Single substitutions in a minibinder against a Vulcanisaeta DUF4304 protein

The starting design is a 92-residue minibinder with three helices, and it has no reliably predicted position on its target, a DUF4304 domain-containing protein from an unclassified Vulcanisaeta. Every structure and every change in binding described here is a prediction, and none has been measured.

Target sequence: MSNQNLTDKVIQQVTQRLIEWGFTNYHTEEYGREKVLIIEFKEDLALYVSVTCEGNECGVDYAIGDENFTIRPECMNELPSVIELLRKINDEIMRVLGQGQ

Starting binder sequence: SMKKELEETLKDTKERIKLYKEYAKEYEVKGIRELLEMLEKQAEEYYKEVSKLLKRLENGEVSDEEAEKELEEIWKELGSKENIRRRLRRNQ

A model of the two together, with the target as the first chain:
């Protein structure tokens, strides 16, 4: 294992991809071992990507919506775009985690 | 009227449930499918609670003003329950 923990590596690789894909409105929050990447599409609509790794085992969870993880009716038109980005992010996470094999 | 508003809310929620189901079939990645299934379940619970409220309004058990307040509380409670469940999972 490198000196960089696996959670940070995953988030770093995903954020590098976000920049390449033209998504710059994001930030991260930390909750103990969990790191959450928050990508904002508009007011009250964000994609949340939660990564928690313990050794070589990682848990990844997703949420979409406002701060209560609820999708407001006025945000439904954006949903296909949010899900498309989520798919790309999930693919990148799986690629990064598969590289350790 | 609140009856009209609740009926429109139920229609919109039904369309949201259909959309979540369609996306879940299209995306066979486990993490994405699980998220869409959770959103569907949340929307189904909202539909159920709003249906009960509409019935009470139609039966004269609540006024328009009371129904408006209860509708806001239903939305708020569903979000609050999910937020609490996520926090409890983090602390385990």
């Amino acid at each position: 294992m490198s000196n960089q923990n696996l959670t940070d590596k995953v988030i770093q690789q995903v954020t590098q991809r976000l920049i390449e894909w033209g998504f710059t409105n994001y930030h991260t929050e930390e909750y103990g071992r969990e790191k959450v990447l928050i990508i904002e599409f508009k007011e009250d609509l964000a994609l949340y990507v939660s990564v928690t790794c313990e050794g070589n085992e990682c848990g990844v969870d997703y949420a979409i919506g406002d701060e209560n993880f609820t999708i407001r009716p006025e945000c439904m038109n954006e949903l296909p775009s949010v899900i498309e980005l989520l798919r790309k992010i999930n693919d990148e996470i799986m690629r990064v985690l598969g590289q350790g094999q | 009227s609140m009856k009209k508003e609740l009926e429109e809310t139920l229609k919109d929620t039904k369309e949201r449930i259909k959309l979540y189901k369609e996306y879940a079939k299209e995306y066979e990645v486990k993490g994405i499918r699980e998220l869409l299934e959770m959103l569907e379940k949340q929307a189904e619970e909202y539909y159920k609670e709003v249906s009960k409220l509409l019935k009470r309004l139609e039966n004269g058990e609540v006024s328009d003003e009371e129904a408006e307040k209860e509708l806001e509380e239903i939305w708020k409670e569903l979000g609050s329950k999910e937020n609490i469940r996520r926090r409890l999972r983090r602390n385990q």

Each candidate carries one substitution in the incumbent, the best binder design up to that point.

(1) The first candidate changes L to I at position 35, in helix 2. Because the starting design has no settled placement, the leucine has no assignable contacts. The candidate is expected to be a weaker binder, and it too cannot be placed. Isoleucine branches close to the backbone and suits helices less well than leucine, which may contribute.

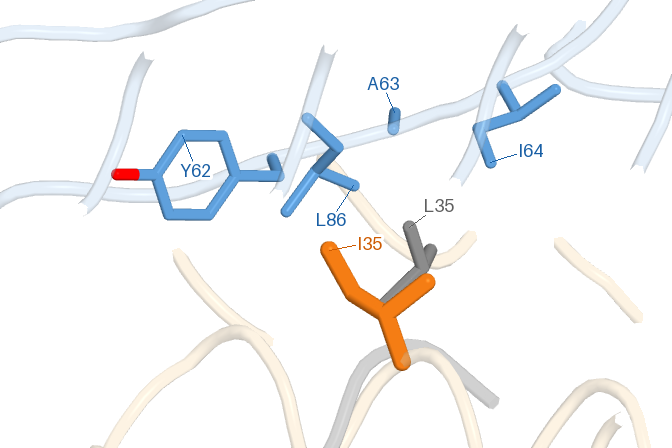
L to I at position 35, with the old side chain in gray, the new one in orange and target Y62, A63, I64 and L86 in blue. Dashes in these pictures mark polar contacts in a single prediction; a bond that most other predictions lack is treated as absent in the text.

(2) Y to F at position 46 removes the hydroxyl from a helix 2 tyrosine with no known target partner. A weaker binder is expected. The placement stays uncertain, so no contact accounts for the decline.

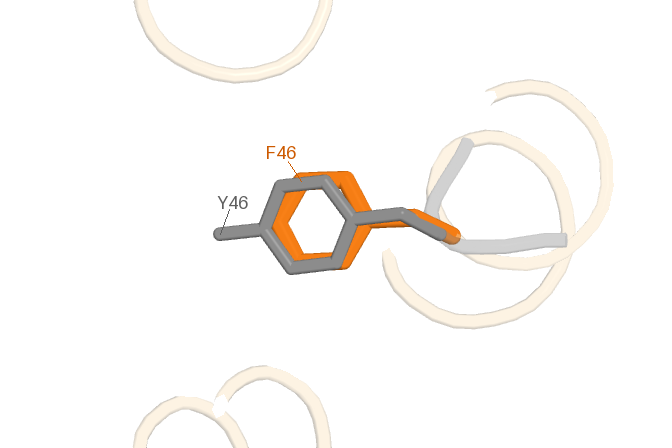
Y to F at position 46, with the old binder overlaid on the new pose and no target residue near enough to draw.

(3) V to D at position 29 puts a short acid in the loop between helices 1 and 2, where the valine's contacts are undefined. This candidate is also expected to be a weaker binder than the start. It finds no dependable position, leaving open whether the added charge or the lost nonpolar surface matters.

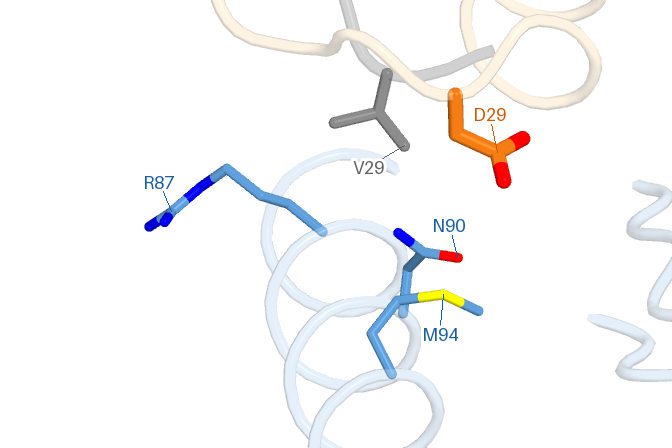
V to D at position 29, with target R87, N90 and M94.

(4) The same valine, still without assigned partners, is lengthened by one carbon in V to I at position 29. The expectation is again a weaker binder. No reliable interface emerges, but since isoleucine is also nonpolar, hydrophobicity alone seems insufficient here.

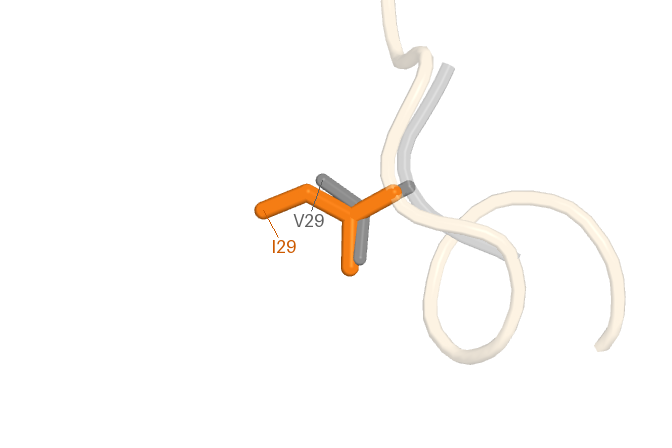
V to I at position 29, with the old binder overlaid on the new pose and no target residue within range.

(5) V to E at position 29 exchanges that valine for a longer, more flexible acid. The result is expected to be a weaker binder, so the starting design remains the incumbent. The complex is still unresolved and offers no structural explanation.

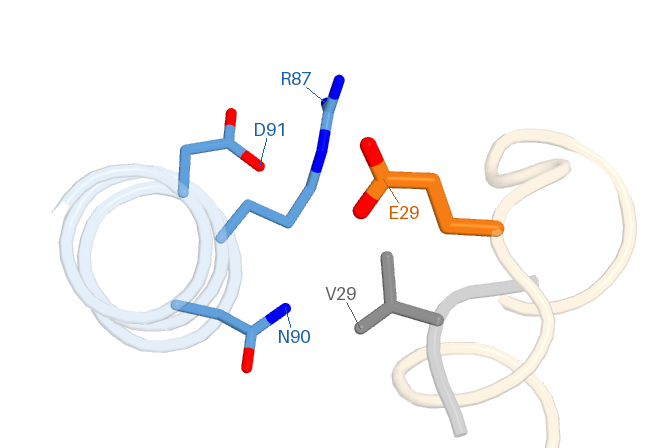
V to E at position 29, with target R87, N90 and D91.

(6) In helix 1, R to Q at position 16 replaces a long, positive side chain of undetermined contacts with a neutral amide. This candidate is expected to be a stronger binder and becomes the incumbent. It adopts a well-defined position, with Q16 hydrogen bonding to the backbone of target I71 and resting against target M76. Glutamine probably has the right reach for that backbone, and removing a positive charge near target R72 may also help.

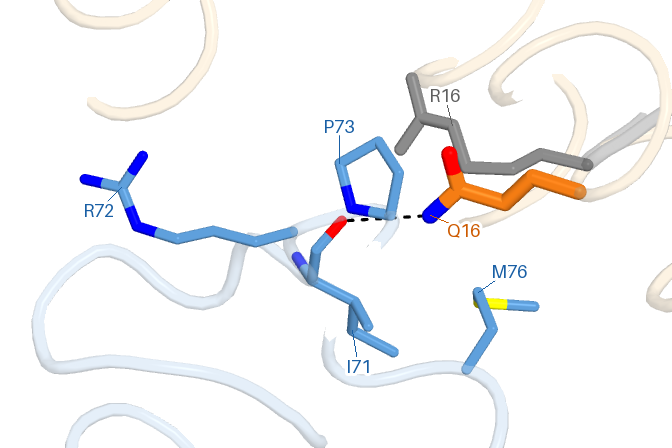
R to Q at position 16, with target I71, R72, P73 and M76.

(7) Y to E at position 27 alters a loop residue whose ring lies against target I83 and R87. A far stronger binder is expected, and the substitution is carried forward. E27 forms a salt bridge with target R87, and the binder shifts, bringing its I32 against target I83. Binder L39 loses its packing with target I71, binder N83 its hydrogen bond to target N68, and binder R86 its salt bridge to target D61. The new charge pair and altered seating apparently outweigh these losses.

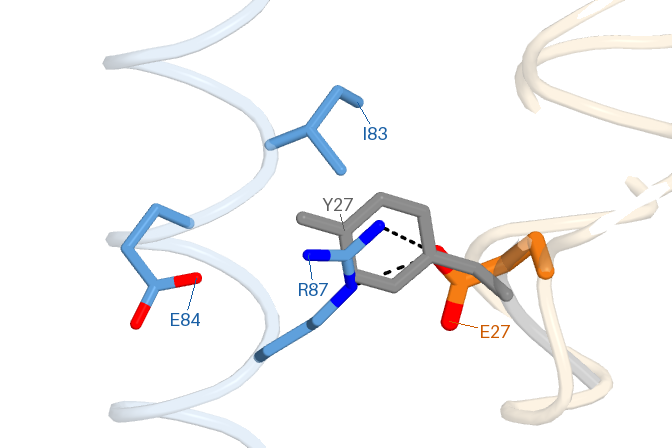
Y to E at position 27, with target I83, E84 and R87.

(8) R to H at position 89 changes a helix 3 arginine that has no persistent contact with the target. The candidate is expected to bind about as well as the incumbent, which is retained. Histidine likewise finds no lasting partner, a likely reason for the indifference.

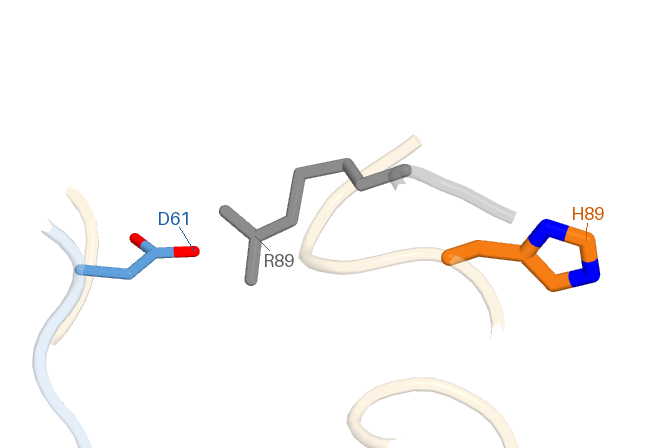
R to H at position 89, with target D61.

(9) L to V at position 39 shortens a helix 2 side chain that only grazes target I64, F69 and I71. Predicted binding is essentially unchanged, and leucine stays. Valine keeps only a faint contact with target I71. Elsewhere, binder Y23 parts from target P80, binder I32 parts from target I83, and binder E34 approaches the similarly charged target D61. The leucine seems to contribute too little in this arrangement for trimming it to matter.

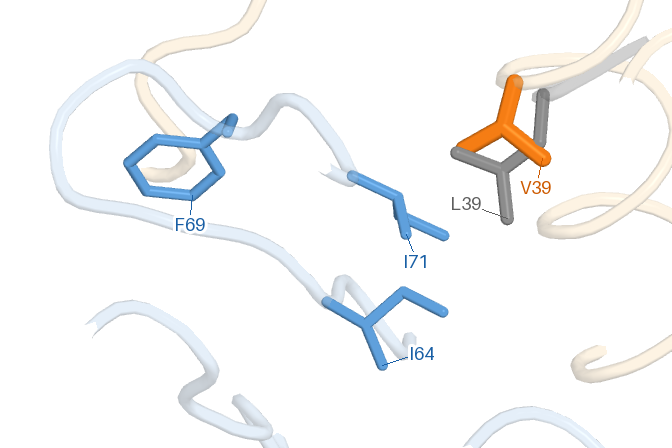
L to V at position 39, with target I64, F69 and I71.

(10) V to L at position 29 enlarges the loop valine, which now sits against target N90. The candidate is expected to be a weaker binder and is set aside. Leucine lies against target I83 and R87 instead, while binder I32 gains target N90 and binder L39 regains target I71. In helix 1, however, Y20 loses target I71 and M76, and Y23 loses target L79. The larger residue may ease helix 1 off its nonpolar patch. Together with the earlier substitutions here, this suggests a preference for valine's compact shape.

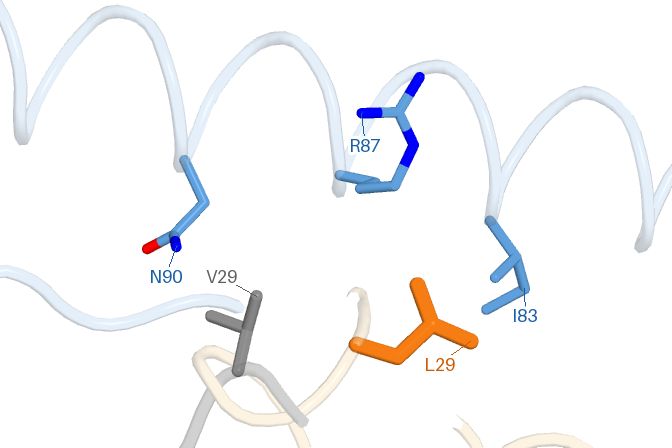
V to L at position 29, with target I83, R87 and N90.

(11) R to N at position 90 replaces a helix 3 arginine in marginal contact with target Y31 and E34. The result is expected to be neither a stronger nor a weaker binder, and the incumbent stands. Asparagine makes no sustained contact, so the arginine probably adds little in this design.

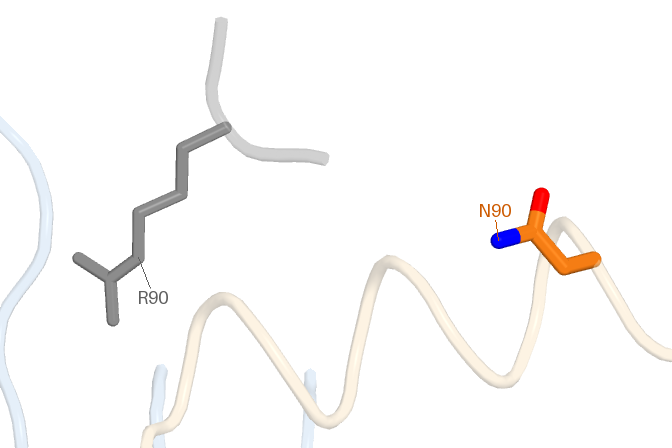
R to N at position 90, with the old binder overlaid on the new pose and no target residue near enough to draw.

(12) Y to E at position 46 puts an acid in place of the helix 2 tyrosine, which does not consistently touch the target. A stronger binder is expected, and this candidate takes over as incumbent. E46 has no regular target partner either. Binder I32 loses its packing with target I83, and binder W75 loses target T70 and R72, so the contacts do not explain the gain. Glutamate may favor the helix or improve the charge balance, and a preference for polarity would also fit the earlier result with phenylalanine.

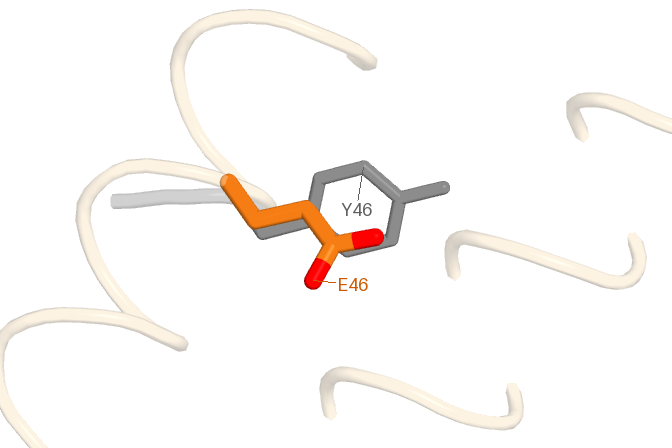
Y to E at position 46, with no target residue close enough to show.

(13) I to M at position 32 changes a helix 2 residue nestled against target Y62, L86 and R87. The candidate is expected to be a far weaker binder, and isoleucine is kept. With methionine, the binder can no longer be placed reliably. Both residues are nonpolar, which suggests that this patch needs the compact, branched shape of isoleucine more than a long, flexible chain.

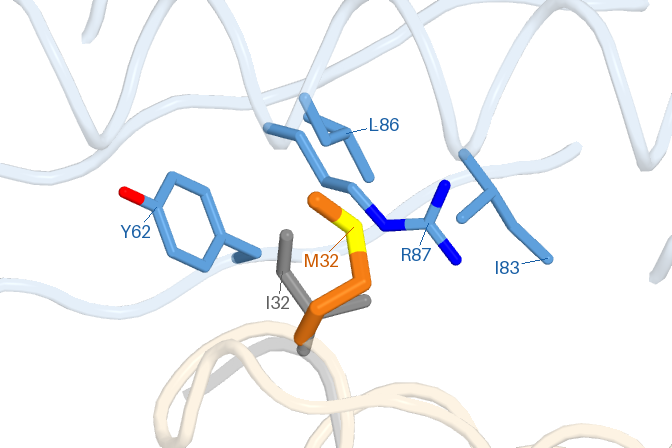
I to M at position 32, overlaid on the earlier design's pose, with target Y62, I83, L86 and R87.

(14) E to D at position 27 shortens, by one carbon, the acid that pairs with target R87. A much weaker binder is expected, so the incumbent holds. Aspartate preserves the salt bridge, but the binder moves. Its Q16 loses the hydrogen bond to the target I71 backbone, its L19 leaves target M76, and its Y20 leaves target I71. New packing joins binder L19 to target L79, binder I32 to target N90, and binder W75 to target P73. The shorter acid plausibly reaches the arginine only by drawing helix 1 out of position.

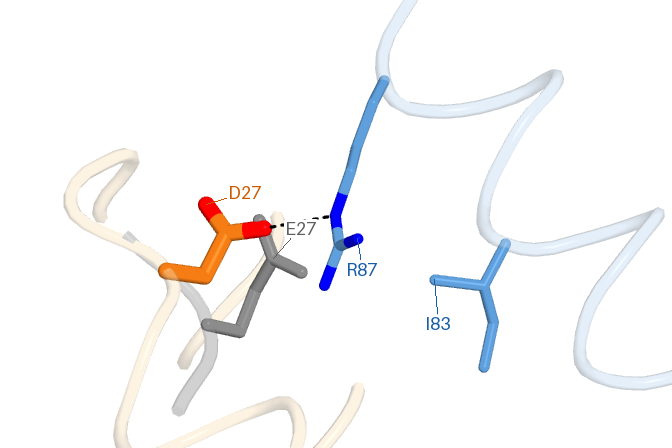
E to D at position 27, with target I83 and R87.

(15) D to E at position 12 lengthens a helix 1 acid that leans on target P73. The candidate is expected to be a comparable binder and is not carried forward. Glutamate meets the same proline, which apparently accepts either length. A salt bridge also appears between binder R89 and target D61, without evident benefit.

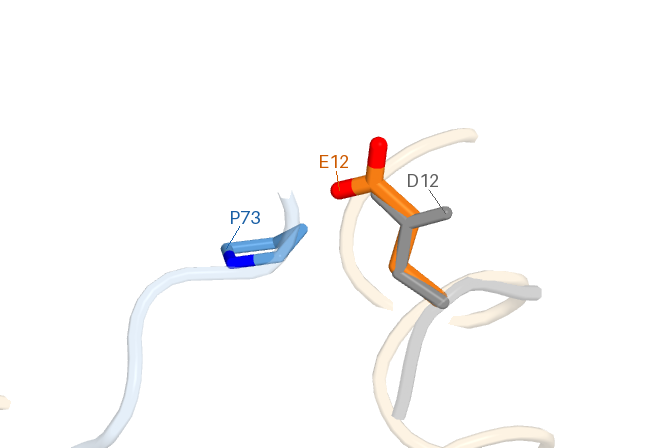
D to E at position 12, with target P73.

(16) E to L at position 27 swaps the salt-bridge partner of target R87 for a nonpolar side chain. This candidate is expected to be a far weaker binder and is not retained. It has no well-defined position on the target. Read alongside tyrosine and aspartate, leucine suggests that this site needs both a negative charge and the reach of glutamate.

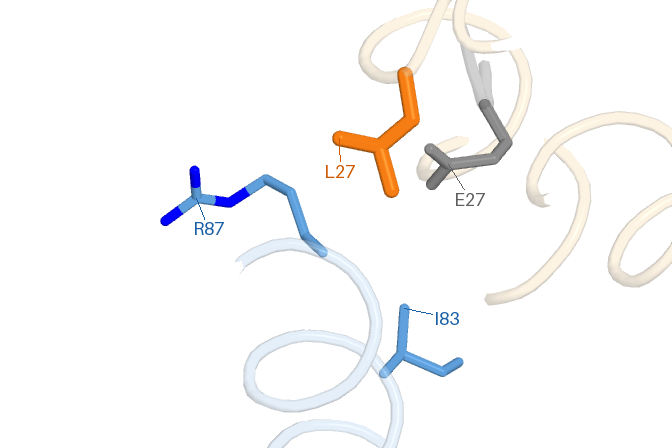
E to L at position 27, with target I83 and R87.

The best design overall is candidate 12, which combines R to Q at position 16, Y to E at position 27 and Y to E at position 46. It is expected to be a far stronger binder than the start, and its interface is predicted with confidence.

Final binder sequence: SMKKELEETLKDTKEQIKLYKEYAKEEEVKGIRELLEMLEKQAEEEYKEVSKLLKRLENGEVSDEEAEKELEEIWKELGSKENIRRRLRRNQ

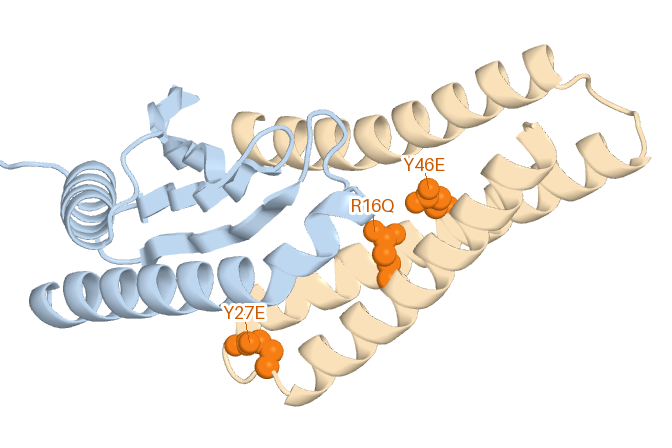
The whole final complex, with the target in pale blue, the binder in pale orange and the side chains that differ from the start as orange spheres.

The predictions favor a binder that covers this target's nonpolar surface between well-fitted polar anchors: glutamine at position 16 for the backbone of target I71, and glutamate at position 27 for target R87. Binder L19, Y20 and Y23 together cover target I71, M76, L79 and I83. Compact, branched side chains are preferred at binder V29, against target N90, and binder I32, against target Y62, L86 and R87. Leucines at positions 35, 36 and 39 extend the packing over target Y62 to I64 and I83. Binder Q42, E82 and N83 engage target F69, although no candidate tests them.

Away from the interface, glutamate is favored over an aromatic ring at position 46. Positions 12, 39, 89 and 90 tolerate the substitutions tried, even though binder R90 pairs with target E34 in the final model. The predictions argue against shortening or neutralizing the acid at position 27, methionine at 32, larger or acidic residues at 29 and isoleucine at 35, and more generally against gaining contacts at the expense of helix 1 packing.